Side-chain substitutions in a minibinder against a DUF1697 protein

The target is a DUF1697 domain-containing protein from Carnobacterium.

Target sequence: MESYVVLLRGINVGKNHLLAMSDLKKLLESLNFTQVTTYIRSGNVVMVGKKMDTVALAQEIQLKLSQLAGFLIPIVIYTGSEFKEIVEKNLSIASRLRDDQQLILAYQQEEIVDIEALTLSNDVESGWIVKKAVCMQITGPQLESKLLKDYQKLFKQNDWTLRNWNTSLKLVELIKALDTR

Starting binder sequence: NDEDVSEQYVQRILELYVQEIYEENPDLSERILDDLFDDVYEDYEEYAKKNPKARALRRLYRDFKRAVRRAKRRQ

The two are predicted to dock like this:
Amino acid sequence: MESYVVLLRGINVGKNHLLAMSDLKKLLESLNFTQVTTYIRSGNVVMVGKKMDTVALAQEIQLKLSQLAGFLIPIVIYTGSEFKEIVEKNLSIASRLRDDQQLILAYQQEEIVDIEALTLSNDVESGWIVKKAVCMQITGPQLESKLLKDYQKLFKQNDWTLRNWNTSLKLVELIKALDTR
Amino acid sequence: NDEDVSEQYVQRILELYVQEIYEENPDLSERILDDLFDDVYEDYEEYAKKNPKARALRRLYRDFKRAVRRAKRRQ
């Protein structure tokens, strides 16, 4: 058995793209996933299922979920071990954050192939890559971050979904509580 | 800042903010926070039709904080 993290994009912001977390959970259970746990309205899921290719799994679940919801819902699926590795590689940096700093992680399904599209660092903010994720240390409010604004062309070209550090840590906690035996 | 931001950028920023509201307000239920956020988001949509999206987002953040304070006083 394998653990998975499922990240949905573009749901439950406003009244036009609504998806109840209970309906998300029921769909995943109907596909033979177990220990399905959702976290907050953003569409964060941990679950247990058969070992499968995550790209193929994402395509299947995205199709079925979009049919249920009546609109396209882009998703990203990682194995629990890969997600944990990505997040835990940031623990040292996270321990050194000032009060006016935070970590944001941008997750995508495919490997990053266009490095030149990334502005990785400046004197105030930094970005780096861990596997399929872009990790960002920003200073000040999210709305005032130049790094997040410079990255908006990535948001147009790829199925990126963003999670803050505390959400990413919570999902690691939920993964560690799963029984994959 | 005068630089235009895309709607995709706005949606990603709001997805981050939704994550933050639960951390900052553990004494309010998720249902209450969701209802308050949805109300201010509707106001954001109307304002953003005639104003820069970055300004509309800053207004949303202020309006949400005000709505939360009112909700806490009613408890």

Every structure and binding outcome described here was predicted by computation, and none was measured.

The first mutant carried Y22F, in helix 1 of the binder, where the tyrosine lay against target I40 and R41. Predicted binding was much weaker, and the starting design was kept. The mutant could not be placed on the target with confidence. Phenylalanine lacks only the hydroxyl, which suggests that this group mattered, although the contacts showed no hydrogen bond to explain why.

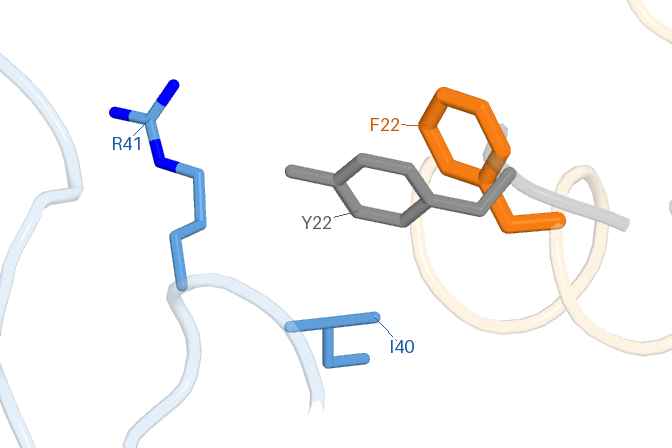
Y22F overlaid on the earlier pose near target I40 and R41, with the old side chain gray, the new one orange and target residues blue. Throughout, dashed lines are the polar contacts of just the one model drawn; the text follows the consensus of the predictions, so the two can differ.

The next mutant combined Y9E and E15D in helix 1. Y9 had packed against target L148, K149 and Q152, and E15 had hydrogen-bonded to the backbone of target G10. Predicted affinity rose, and both substitutions were carried forward. The new side chains made only light contact, E9 with target K149 and Q152, and D15 around target G10 and S42. Elsewhere, binder E23 and E30 gained packing on target Y39 and I40, respectively, while binder S6 lost its hydrogen bond to target Q152. An acid near the positive K149 may have helped, but neither substitution could be credited alone.

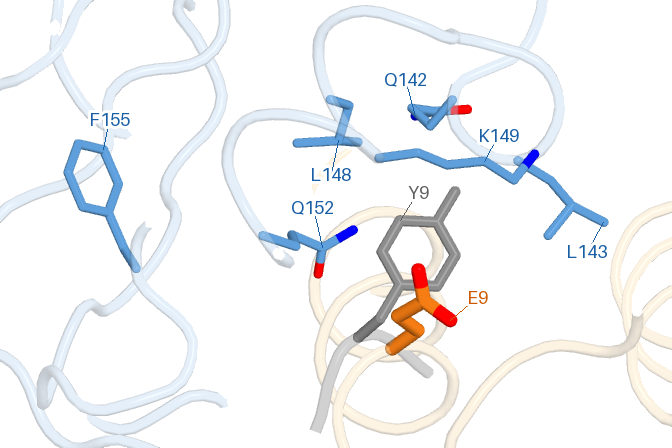
Y9E beside target L148, K149 and Q152.

E23N changed a helix 1 glutamate that now hydrogen-bonded to target Y39 and packed against Y39 and N166. The modelled interface improved, making this the best design so far. The asparagine hydrogen-bonded to target Y39, N164 and T167 and still rested on N166. Its short, neutral amide can both donate and accept hydrogen bonds, which probably suited this polar cluster.

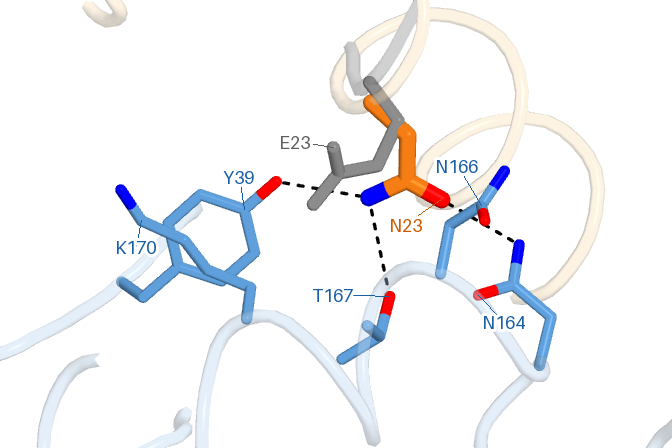
E23N among target Y39, N164, N166 and T167.

I13G removed a helix 1 side chain that packed against target Q142 and L143. Predicted affinity fell sharply, and I13 was retained. No reliable bound arrangement emerged. Glycine offers nothing to cover the nonpolar L143 and also tends to destabilize helices, so either effect could have contributed.

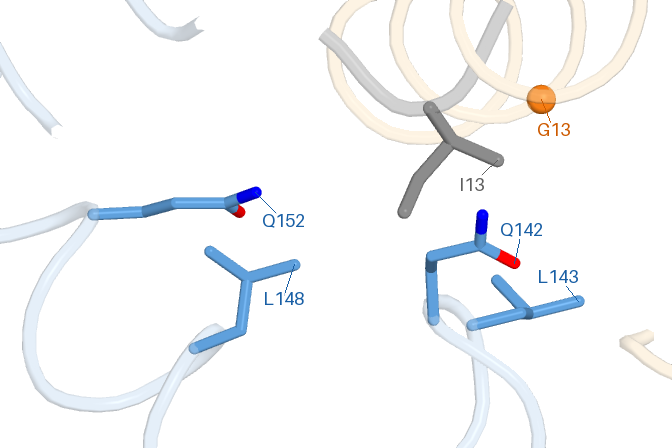
I13G overlaid on the earlier pose near target Q142 and L143.

E9K reversed the charge of a helix 1 residue that, in the best design so far, formed a salt bridge with target K149. This mutant had far weaker predicted binding and was set aside. Its position on the target was uncertain, but the likely cause was that an attractive pair had become neighbouring positive charges.

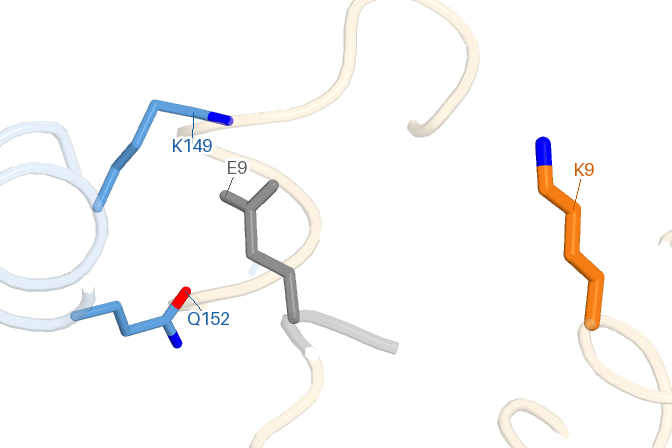
E9K overlaid on the earlier pose near target K149 and Q152.

E20N, E30D and R58M were then made together, one in each helix. E20 had hydrogen-bonded to target Q142, and E30 had packed on target I40 and bonded to its backbone. R58 had lain against target L143 and formed a salt bridge with E144. The modelled interface deteriorated badly, and none was kept. No dependable complex was obtained. Shorter side chains at 20 and 30 might have fallen short of their partners, and methionine cannot form a salt bridge, but these effects could not be separated.

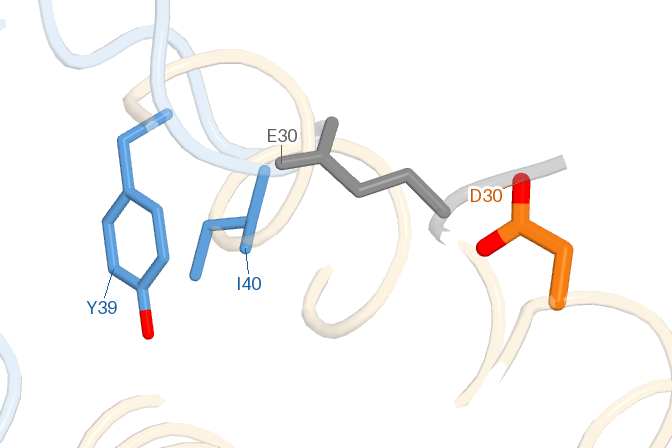
E30D overlaid on the earlier pose near target Y39 and I40.

R58H, made alone, replaced the same helix 3 arginine beside target L143 and E144. Predicted binding was much weaker, so arginine stayed. The prediction did not settle on a binding mode. Histidine is shorter and mostly uncharged at neutral pH, and probably could not both cover the leucine and pair with the glutamate.

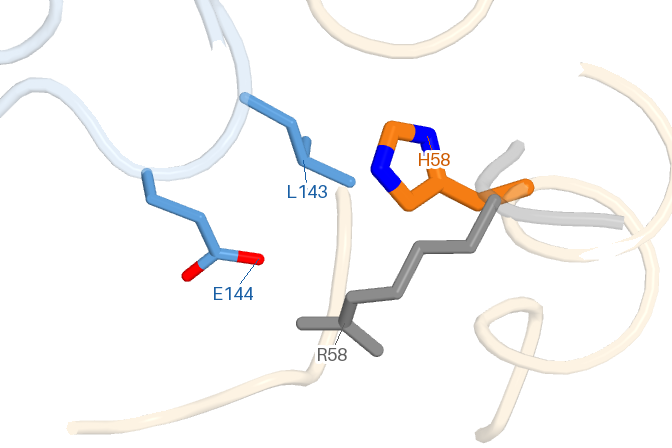
R58H overlaid on the earlier pose near target L143 and E144.

V5L enlarged a residue in the binder's N-terminal loop that only grazed target L143 and K149. Predicted affinity was essentially unchanged, and the substitution was not adopted. Leucine brushed the same residues, although binder A54 gained a contact with target L143. Position 5 seemed too peripheral for a little extra bulk to matter.

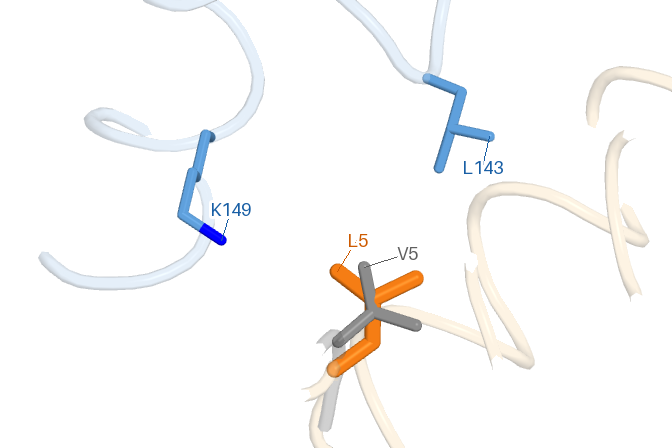
V5L near target L143 and K149.

F37D put an acid in helix 2, where the phenylalanine packed against target R41. A steep fall in predicted affinity followed, and F37 remained. The mutant had no trustworthy placement on the target. An acid might seem a natural partner for arginine, but an aromatic ring offers a broad surface to the arginine side chain, which aspartate probably could not replace.

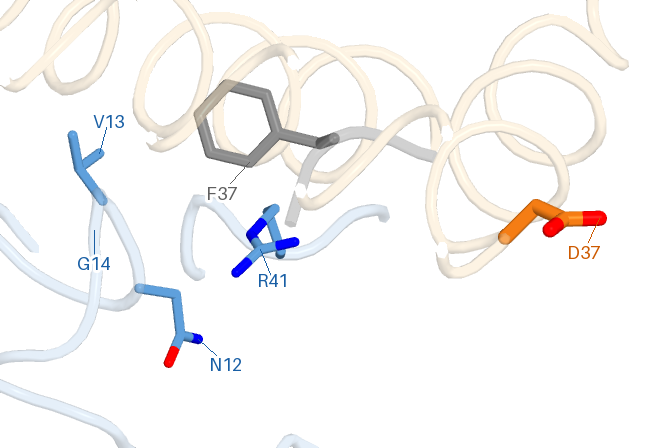
F37D overlaid on the earlier pose near target V13 and R41.

F37Q replaced the same ring against target R41 with a neutral amide. Predicted binding was far weaker than for the best design so far, which was kept. Again the complex was uncertain. Since charged and neutral polar residues fared alike, loss of the large nonpolar ring was a likelier explanation than charge.

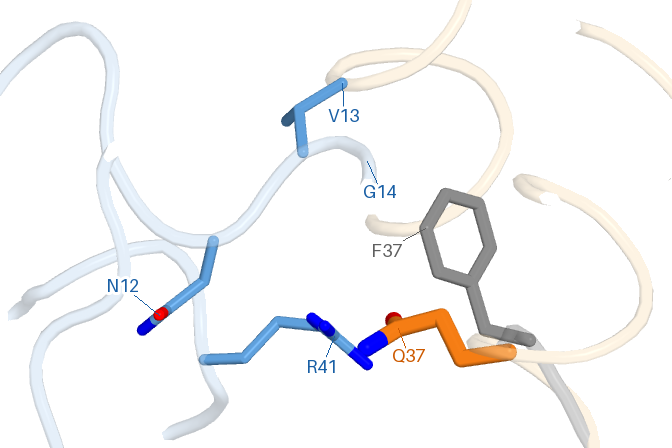
F37Q overlaid on the earlier pose near target V13 and R41.

Another mutant joined Y22E and N23L in helix 1 with E42T in helix 2. Y22 had packed on target I40 and R41, N23 had bonded to target Y39, N164 and T167, and E42 had no persistent contact. The modelled interface deteriorated greatly, and the mutant was dropped. E22 touched R41 but no longer I40, while L23 packed on target Y39, N166 and T167 without hydrogen bonding. Binder E30 and D34 also lost their backbone-mediated bonds with target I40 and R41. T42 gained a hydrogen bond to target K15, which apparently could not offset the combined losses.

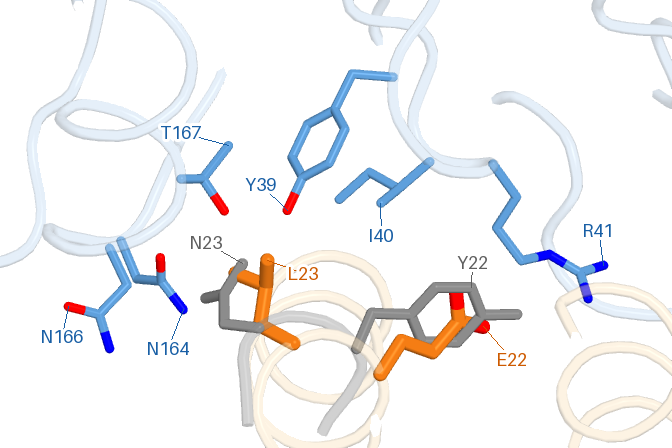
N23L and Y22E beside target Y39, I40, R41, N164, N166 and T167.

N23V was paired with R58H, altering the helix 1 hydrogen bonds to target Y39, N164 and T167 and the helix 3 contacts with target L143 and E144. Predicted affinity fell a long way, and neither was retained. No convincing complex was found. Valine has no side-chain hydrogen-bonding group, but R58H had been very damaging alone, so this mutant said little about position 23.

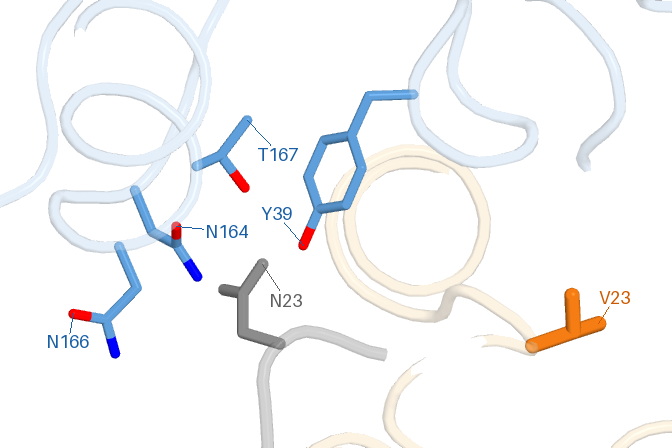
N23V overlaid on the earlier pose near target Y39, N164, N166 and T167.

V18G and N23D in helix 1 were combined with L57F in helix 3. V18 had packed on target R41 and L57 on target L143, while N23 had bonded to its polar cluster. Much weaker binding was predicted, leaving the best design so far in place. The bound geometry was unresolved. Lost packing at 18, loss of the amide donor at 23 and crowding at 57 were all possible causes.

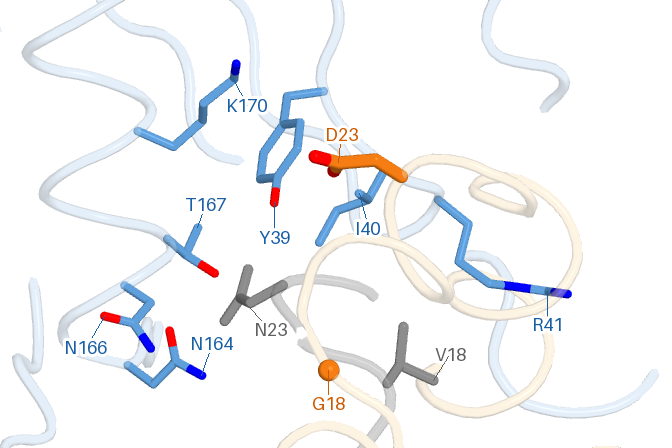
N23D and V18G overlaid on the earlier pose near target Y39, R41, N164 and T167.

L16N changed a helix 1 leucine that packed against target I104, Q142 and L162. The modelled interface deteriorated markedly, and leucine was kept. Asparagine hydrogen-bonded to Q142 but lost contact with I104 and L162. The binder also shifted on the target, and its E20 no longer bonded to Q142. The new hydrogen bond was probably a poor exchange for a snug fit against nonpolar residues.

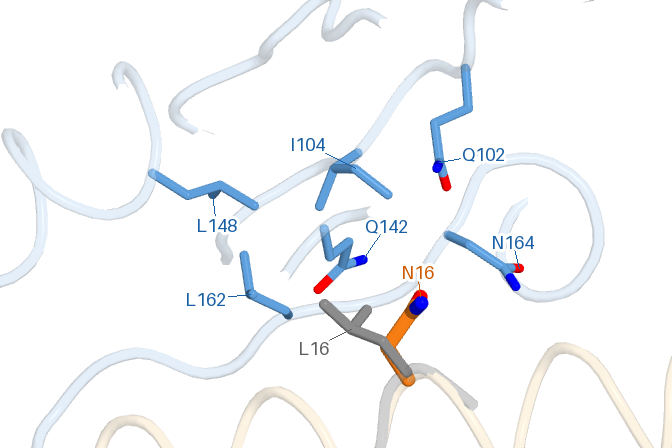
L16N among target I104, Q142 and L162.

E9K and Y22N in helix 1 were made with Y41F in helix 2. E9 had paired with target K149, Y22 had packed on target I40 and R41, and binder Y41 had rested on target G14. Predicted affinity fell heavily, and the mutant was discarded. Its placement was unreliable. E9K alone had caused a large fall, so the effects of the tyrosine substitutions remained unknown.

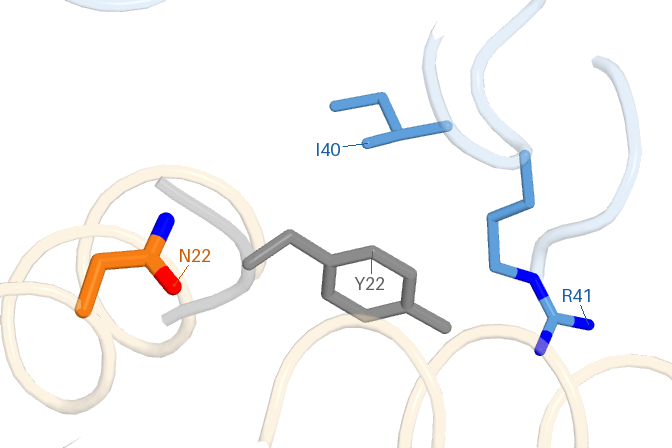
Y22N overlaid on the earlier pose near target I40 and R41.

R12T and V18I in helix 1 were combined with R73A in helix 3. R12 had packed on target Q152 and L162, close to the like charge of target R9. V18 had touched target R41, and R73 had no lasting contact. Predicted binding was stronger, and all three were carried forward. T12 packed on Q152 and hydrogen-bonded to it, I18 stayed against R41, and A73 remained out of contact. Binder D15 gained a hydrogen bond to target S42 and binder E9 packed on target K149, while binder L16 lost contact with target L162. Relief of charge repulsion at position 12 was a plausible contributor, though no mutant isolated it.

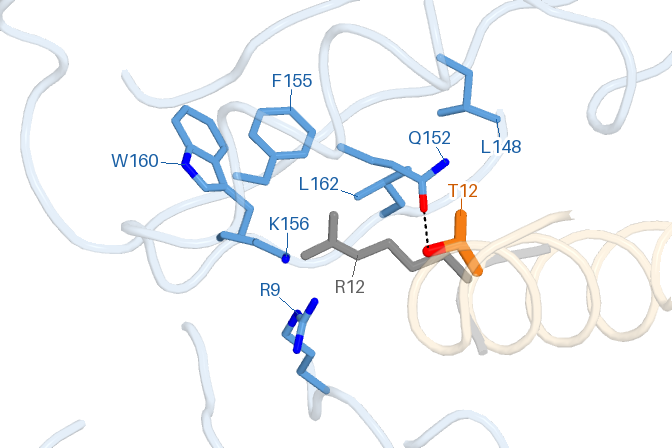
R12T near target R9, Q152 and L162.

L16W in helix 1 was paired with D38F in helix 2. L16 had packed on target I104 and Q142, and D38 had formed a salt bridge with target R41. The modelled interface deteriorated severely, so neither was kept. Tryptophan reached further, touching target L148 and bonding to target Q102, but F38 made no stable contact. Binder D34 lost its backbone hydrogen bond with R41, and binder F37 its packing there. The weakened hold on R41 may have outweighed the added contacts, although the bulk of tryptophan could also have been responsible.

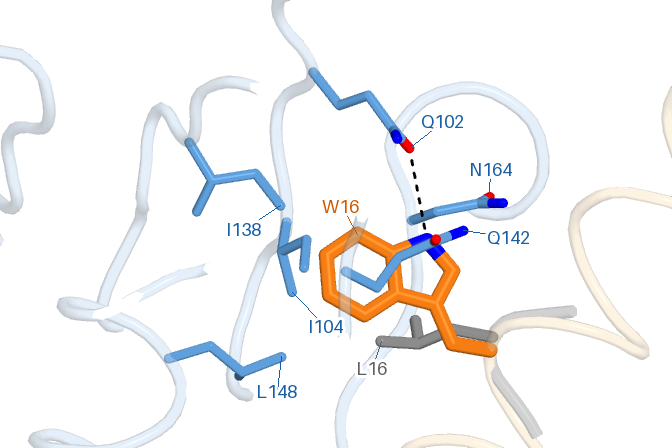
L16W among target Q102, I104, Q142 and L148.

The best design overall carried Y9E, R12T, E15D, V18I, E23N and R73A. Its interface was modelled with confidence, and its predicted binding was far stronger than that of the starting design.

Final binder sequence: NDEDVSEQEVQTILDLYIQEIYNENPDLSERILDDLFDDVYEDYEEYAKKNPKARALRRLYRDFKRAVRRAKARQ

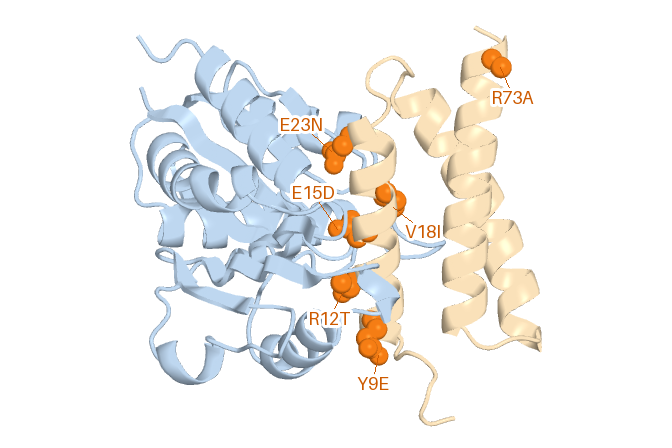
The final complex, with the target pale blue, the binder pale orange and side chains that differ from the start as orange spheres.

Taken together, the predictions favored a binder that surrounded target R41 with packing from I18, Y22 and F37 and salt bridges from D34 and D38. They favored nonpolar I13 and L57 against target L143, and L16 against target I104. Amides at binder positions 19 and 23 suited the polar region around target N164 and T167. Charges were best matched, with binder E9 opposite target K149 and binder R58 opposite target E144. On less direct evidence, a small neutral polar residue at 12 and aspartate at 15 were also favored. The changes to avoid, according to the predictions, were lysine at 9, glycine at 13, histidine at 58, polar replacements for L16 or F37, and even the loss of the hydroxyl from Y22.